# Fitting a minibinder to a barstar domain

The surface this binder covers is a patch of helices and loops where aromatic rings lie among acidic side chains. It belongs to a barstar (barnase inhibitor) domain-containing protein from Bacteroidaceae.

Target sequence: MIMDDFKIDIFEQETGNSFPLFYTLNKKETCNLYNHFCDKMNIKELHVSSFELFQRKGVPLNDFNALNEEFKFMNLLSFLKVNCDFIFINWDNFQTIDKMCTQDFSNYFYDIWFPSSDDILLFSFYMDFIIMIRHDGVIYYIK

Starting 70-residue minibinder: MKEELDAMFEGVENLSEEEAYALLDELVDFVLNDPSLSEEEQREKAAKYRFYYLRRYKALVYVKKRRARR

The binder initially docks through its third helix. Its Arg56, Ala59, Leu60, Tyr62 and Val63 cover the target's nonpolar Phe6, Ile10, Phe114 and Pro115, while its Arg66, Arg67 and Arg70 pair with the target's Glu14.

All structures and effects on binding here are computed, not measured, and may be mistaken. Each mutant is a binder built from the running best, and its substitutions are kept only if it ranks higher.

## 1. R56Y and Y62F

How do R56Y and Y62F alter the way the binder recognises the target? Predicted recognition improves greatly, making this the running best.

In helix 3, Tyr56 takes over arginine's contact with target Phe6. Phe62 stays against target Phe114 and Pro115 but, lacking a hydroxyl, gives up the hydrogen bond to the target's Tyr110 backbone. The binder shifts, bringing its Phe51 and Tyr52 into contact. Neither substitution can be credited alone.

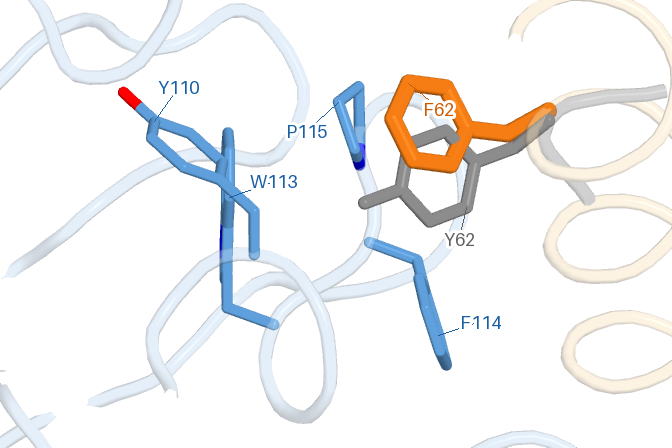
Y62F, with the old side chain gray, the new one orange, and target Tyr110, Trp113, Phe114 and Pro115 blue. In every panel, a dashed line is a polar contact in that particular model; a bond that most other predictions lack is treated as absent in the text.

## 2. G11F and F62W

If G11F and F62W are made, does binding suffer? Yes, predicted binding suffers badly.

Binder loop position 11 has no lasting contact either way. Trp62 keeps phenylalanine's partners and adds target Tyr110, but the binder moves, and its Lys2 and Tyr52 lose interactions. The larger ring may be displacing the helix.

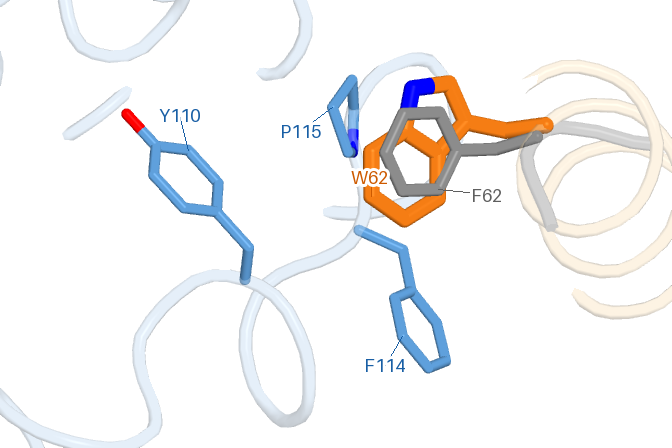
F62W beside target Tyr110, Phe114 and Pro115.

## 3. K2P and R66K

What, do K2P and R66K do to binding? They sharply erode it in the prediction.

Beforehand, Lys2 in helix 1 pairs with target Asp5, and binder Arg66 engages target Glu14, Asp111 and the Tyr110 backbone. The mutant cannot be placed reliably. Lysine keeps the charge but perhaps cannot reproduce arginine's spread of hydrogen bonds, while proline has no charge to offer.

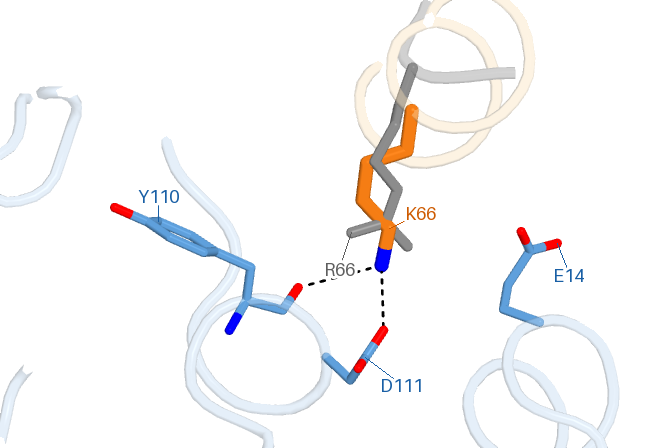
R66K near target Glu14, Tyr110 and Asp111.

## 4. V63L and R70E

How do V63L and R70E affect recognition? It is predicted to become much worse.

In the running best, Val63 rests against target Glu14, which the terminal Arg70 only grazes. No dependable docking emerges for the mutant. A glutamate near that acid could be repelled, and leucine could crowd the interface.

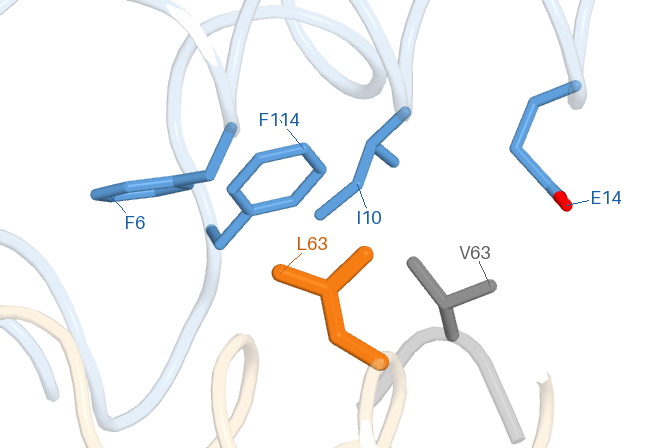
V63L overlaid on the earlier pose, with target Phe6, Ile10, Glu14 and Phe114.

## 5. Y52L and Y56F

Would Y52L and Y56F harm binding? Yes, the computed loss is large.

Both binder tyrosines lie against target Phe6, and Tyr52 also hydrogen-bonds to its backbone. The mutant's placement is uncertain, but leucine supplies neither a ring nor a hydroxyl, a plausible cost.

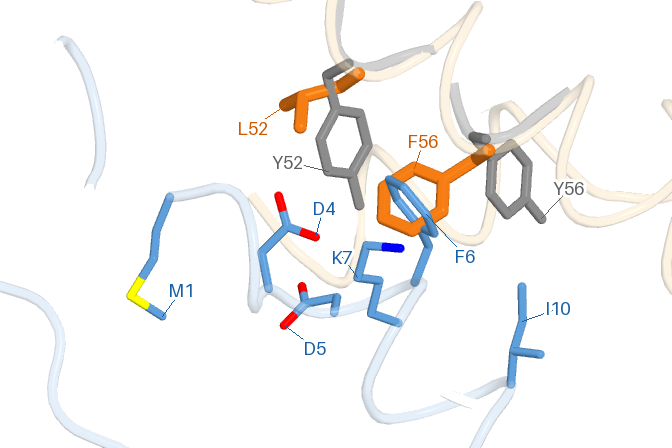
Y52L and Y56F superposed on the earlier pose, near target Asp4, Asp5, Phe6 and Ile10.

## 6. Y56H and F62Y

Briefly, how do Y56H and F62Y change binding? They are expected to weaken it severely.

Binder Tyr56 and Phe62 cover target Phe6 and Phe114 respectively, and the mutant finds no convincing fit. Since the starting design docks with Tyr62, suspicion leans toward the smaller, polar histidine, though it is not tested alone.

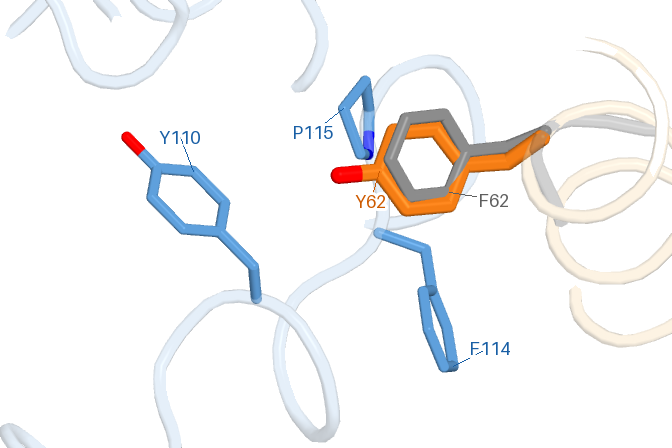
F62Y laid onto the earlier pose, beside target Tyr110, Phe114 and Pro115.

## 7. R55G and R70K

What happens to recognition with R55G and R70K? Modelled recognition deteriorates steeply.

Binder Arg70 contributes little contact, but Arg55 in helix 3 touches target Phe6, pairs with Asp118 and shares a backbone hydrogen bond with Ser117. Glycine removes that side chain and may loosen the helix, which could explain why no reliable complex appears.

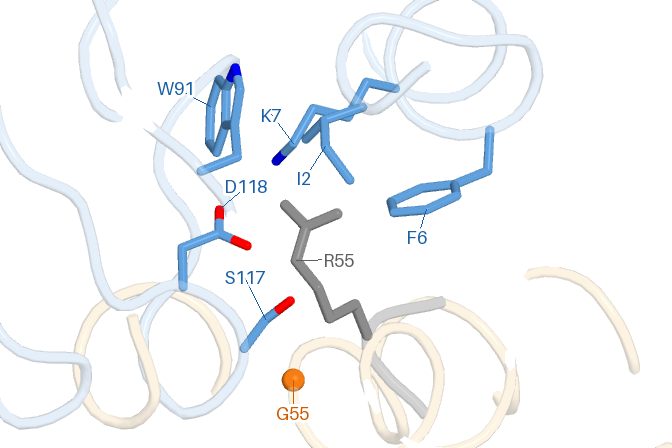
R55G overlaid on the earlier pose, with target Phe6, Lys7, Ser117 and Asp118.

## 8. R55L and F62A

Does binding suffer under R55L and F62A? Yes, heavily, according to the prediction.

Leucine cannot replace the salt bridge from binder Arg55 to target Asp118, and alanine offers little of the surface that Phe62 lays on target Phe114 and Pro115. Either loss might matter, but the new contacts are unresolved.

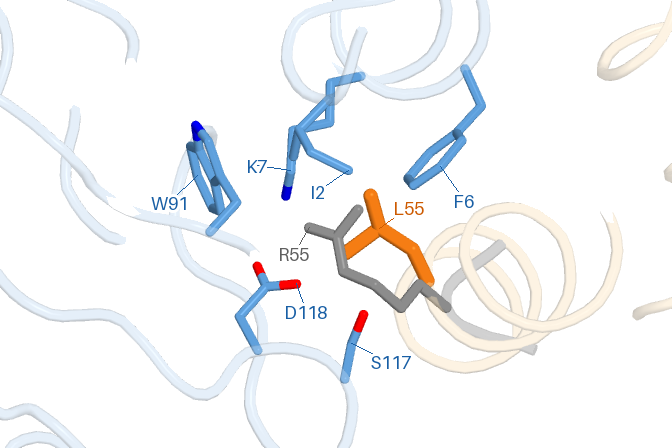
R55L superposed on the earlier pose, near target Phe6, Trp91 and Asp118.

## 9. F51Q and L60F

In short, what do F51Q and L60F do? They greatly reduce predicted binding.

In the running best, helix 3 sets Phe51 against target Asp92 and Leu60 against target Ile10. The mutant has no trustworthy orientation, possibly because one site loses a ring while the other gains unwelcome bulk.

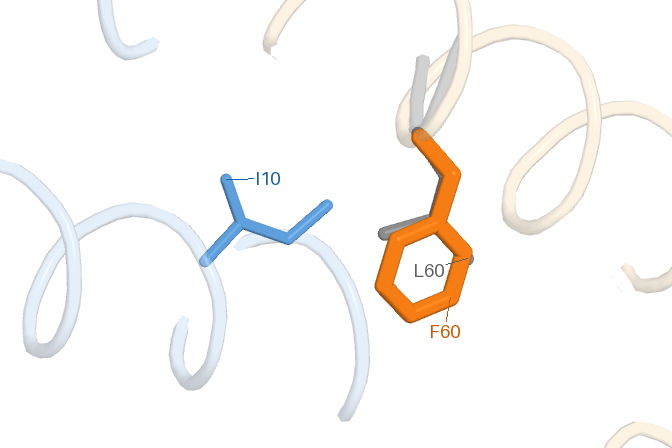
L60F laid onto the earlier pose, beside target Ile10.

## 10. Y56D and R67K

How do Y56D and R67K alter recognition? It worsens markedly in the model.

Lysine could in principle preserve binder Arg67's pairing with target Glu14. Aspartate seems the likelier problem, trading the ring on target Phe6 for a short negative side chain near an acidic surface. The docking is too uncertain to confirm this.

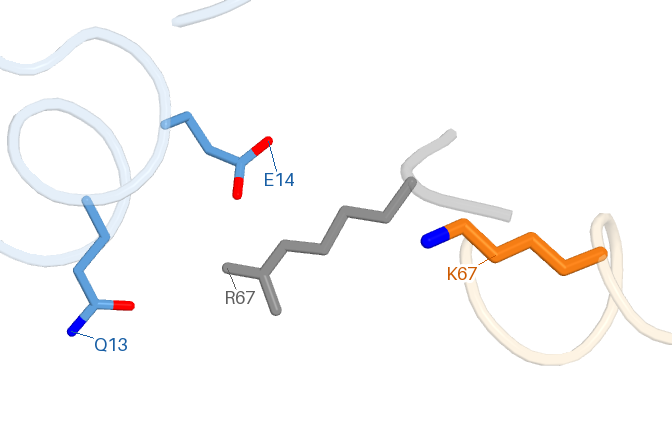
R67K overlaid on the earlier pose, with target Gln13 and Glu14.

## 11. K2L and V63L

If K2L and V63L are introduced, is binding hurt? Yes, predicted binding drops a long way.

Leucine removes the charge that binder Lys2 offers target Asp5, and again enlarges binder position 63 beside target Glu14. Both V63L mutants lack a settled placement, which suggests limited room there without proving it.

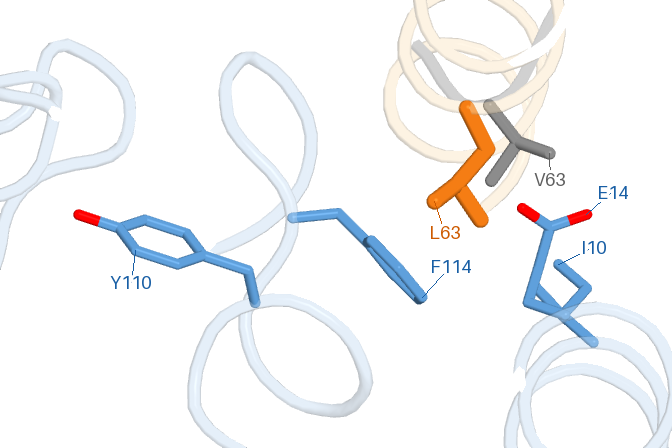
V63L superposed on the earlier pose, near target Ile10, Glu14, Tyr110 and Phe114.

## 12. Y52S and A59V

Put simply, how do Y52S and A59V change binding? They erode computed binding substantially.

Binder Ser52 loses tyrosine's hold on target Asp4 and Phe6. Val59 keeps alanine's contact with target Phe114 and adds Phe6, yet binder Phe51 and Arg55 shed contacts. That stretch of helix 3 may be losing an anchor, being levered away by valine, or both.

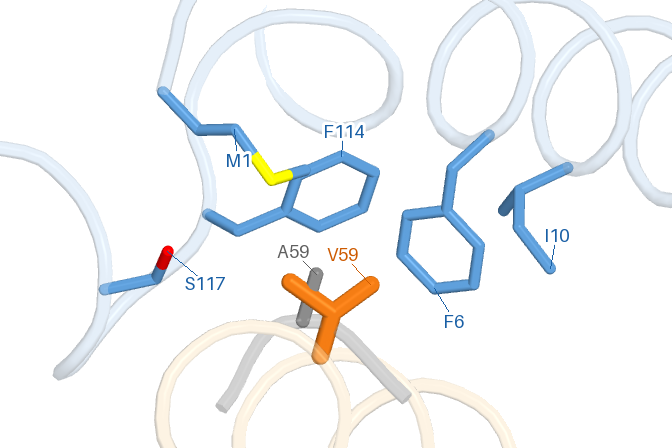
A59V among target Phe6, Ile10, Phe114 and Ser117.

## 13. R55K and A59G

How does recognition respond to R55K and A59G? It is predicted to be far poorer.

Lysine shortens the reach of binder position 55 toward target Asp118, and glycine removes the methyl group that meets target Phe114. With no credible complex to inspect, lost packing and a floppier helix remain only possibilities.

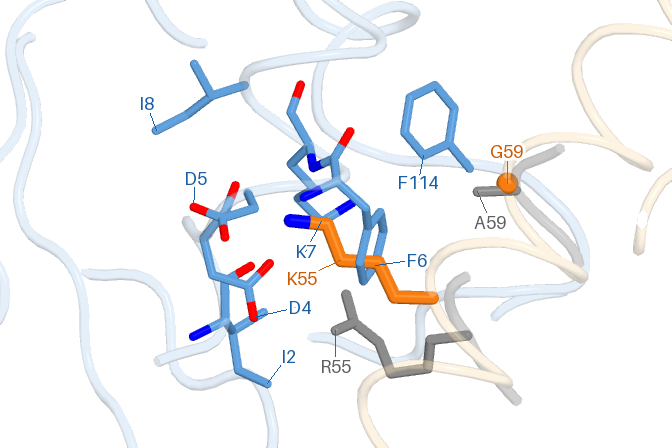
R55K and A59G laid onto the earlier pose, with target Asp4, Phe6, Lys7 and Phe114.

## 14. S16P and F62E

Would binding suffer with S16P and F62E? No, predicted binding actually improves, and both enter the running best.

Glu62 lies against target Phe114 and Pro115 as phenylalanine does, so a ring is not essential here. Binder Tyr52 switches its hydrogen bond to target Asp5, Lys58 gains one to the target's Ser116 backbone, and Arg66 settles against target Tyr110 while releasing Glu14. Binder position 16 makes no steady contact before or after, though proline might stiffen its loop.

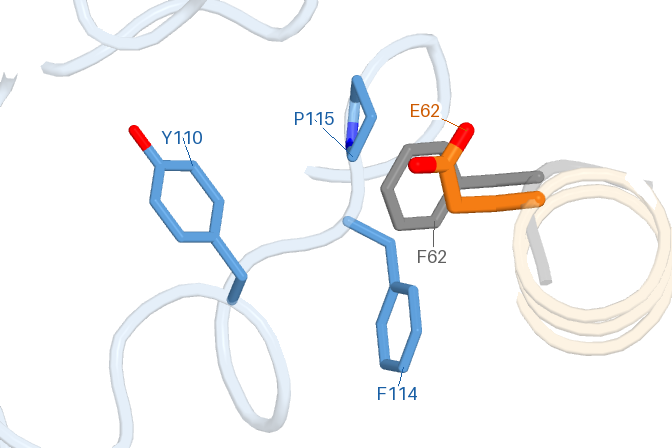
F62E beside target Tyr110, Phe114 and Pro115.

## 15. R50Y and Y56K

What, briefly, is the effect of R50Y and Y56K? They boost modelled binding, giving a new running best.

Lys56 retains tyrosine's contact with target Phe6, presumably through its hydrocarbon stem, and its charge may suit the acidic surroundings. Binder position 50 stays out of steady contact. Binder Arg55 escapes the like charge of target Lys7 but loses its bonds to Ser117 and Asp118, so the contacts do not clearly explain the gain.

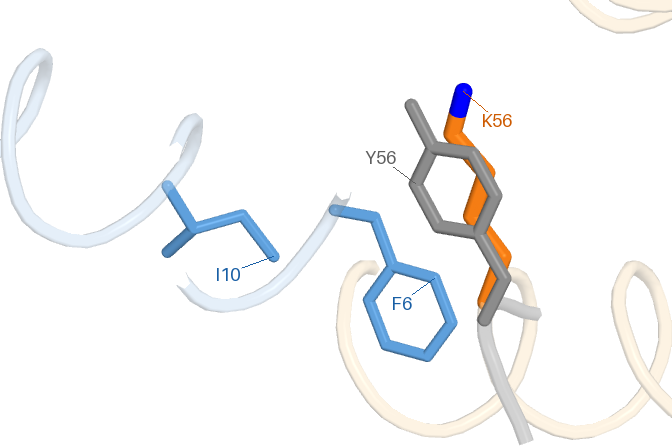
Y56K next to target Phe6 and Ile10.

## 16. A59S and R66D

How do A59S and R66D alter recognition of the target? Predicted recognition falls sharply.

Binder Ala59 sits against target Phe6 and Phe114, an oily setting for serine's hydroxyl. Aspartate reverses the charge of Arg66, which holds target Tyr110 near acidic residues. Both are plausible penalties, although the mutant's binding geometry is undetermined.

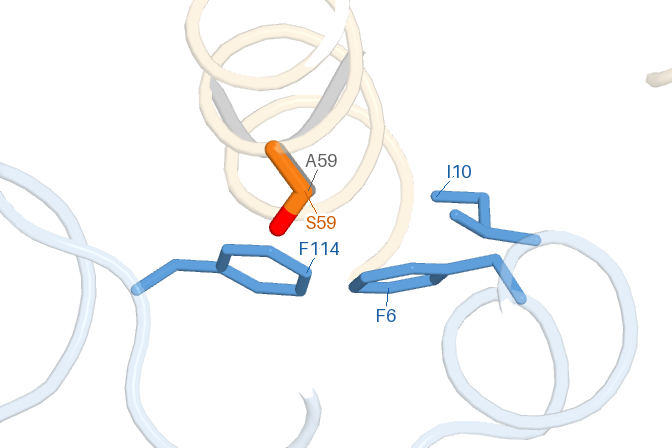
A59S overlaid on the earlier pose, among target Phe6, Ile10 and Phe114.

## 17. Y52F and L60V

Do Y52F and L60V cost any binding? Yes, binding is expected to suffer.

Phe52 still meets target Phe6 but lacks tyrosine's hydrogen bond to Asp5. Val60 only brushes target Ile10, where leucine packs against it. Either trimming could account for the decline.

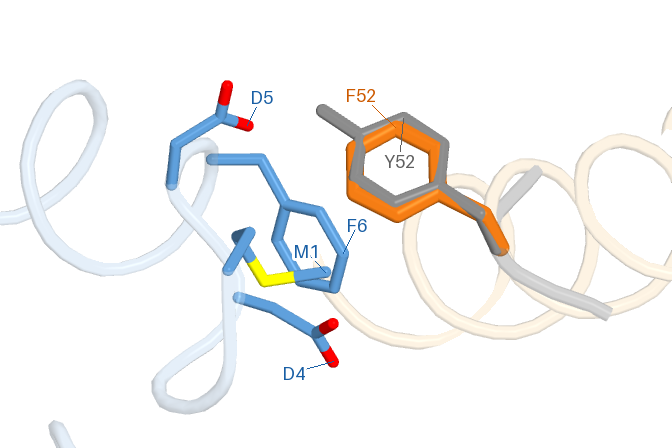
Y52F near target Met1, Asp4, Asp5 and Phe6.

## 18. R67P and R70M

How do R67P and R70M change binding? They leave predicted binding about as it is, so the running best stands.

Both arginines' salt bridges to target Glu14 disappear: Pro67 has no lasting contact, and Met70 merely skims target Glu14 and Thr15. Binder Arg69 now pairs with target Asp111, and Val63 reaches target Phe114, perhaps compensating.

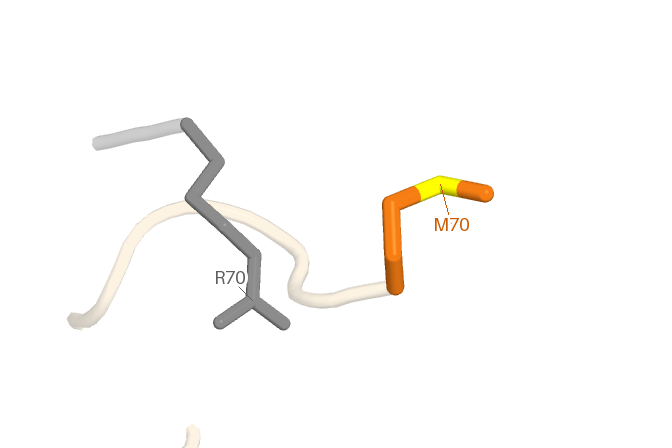
R70M with the old binder laid onto the new pose and no target residue near enough to draw.

## What does this target want?

The best design overall is mutant 15, predicted to bind far better than the start, from which it differs by S16P, R50Y, R56K and Y62E.

Final sequence: MKEELDAMFEGVENLPEEEAYALLDELVDFVLNDPSLSEEEQREKAAKYYFYYLRKYKALVEVKKRRARR

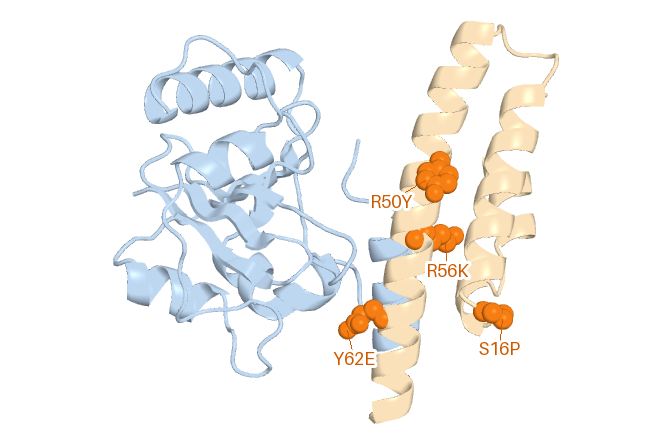
The final complex, with the target pale blue, the binder pale orange and the side chains that differ from the start as orange spheres.

The predictions favor a helix laid across the target's Phe6, Ile10 and Phe114, although paired substitutions make each positional preference an inference. At the centre they favor a close fit from binder Ala59, Leu60 and Val63. Binder position 52 does best as tyrosine, with its ring on target Phe6 and its hydroxyl at Asp5. Lysine or tyrosine serves at binder position 56, and glutamate or phenylalanine at 62, with the best design carrying the charged option at each.

Around that centre, the predictions favor positive binder side chains: Lys2 at target Asp5, Arg55 at target Asp4, Lys58 at target Ser116 and Arg66 at target Tyr110. The salt bridges from binder Arg67 and Arg70 appear more dispensable. The computed outcomes argue against replacing binder Arg55 or Arg66, even with lysine, against resizing positions 59, 60 and 63, against removing Tyr52's hydroxyl, and against aspartate at 56.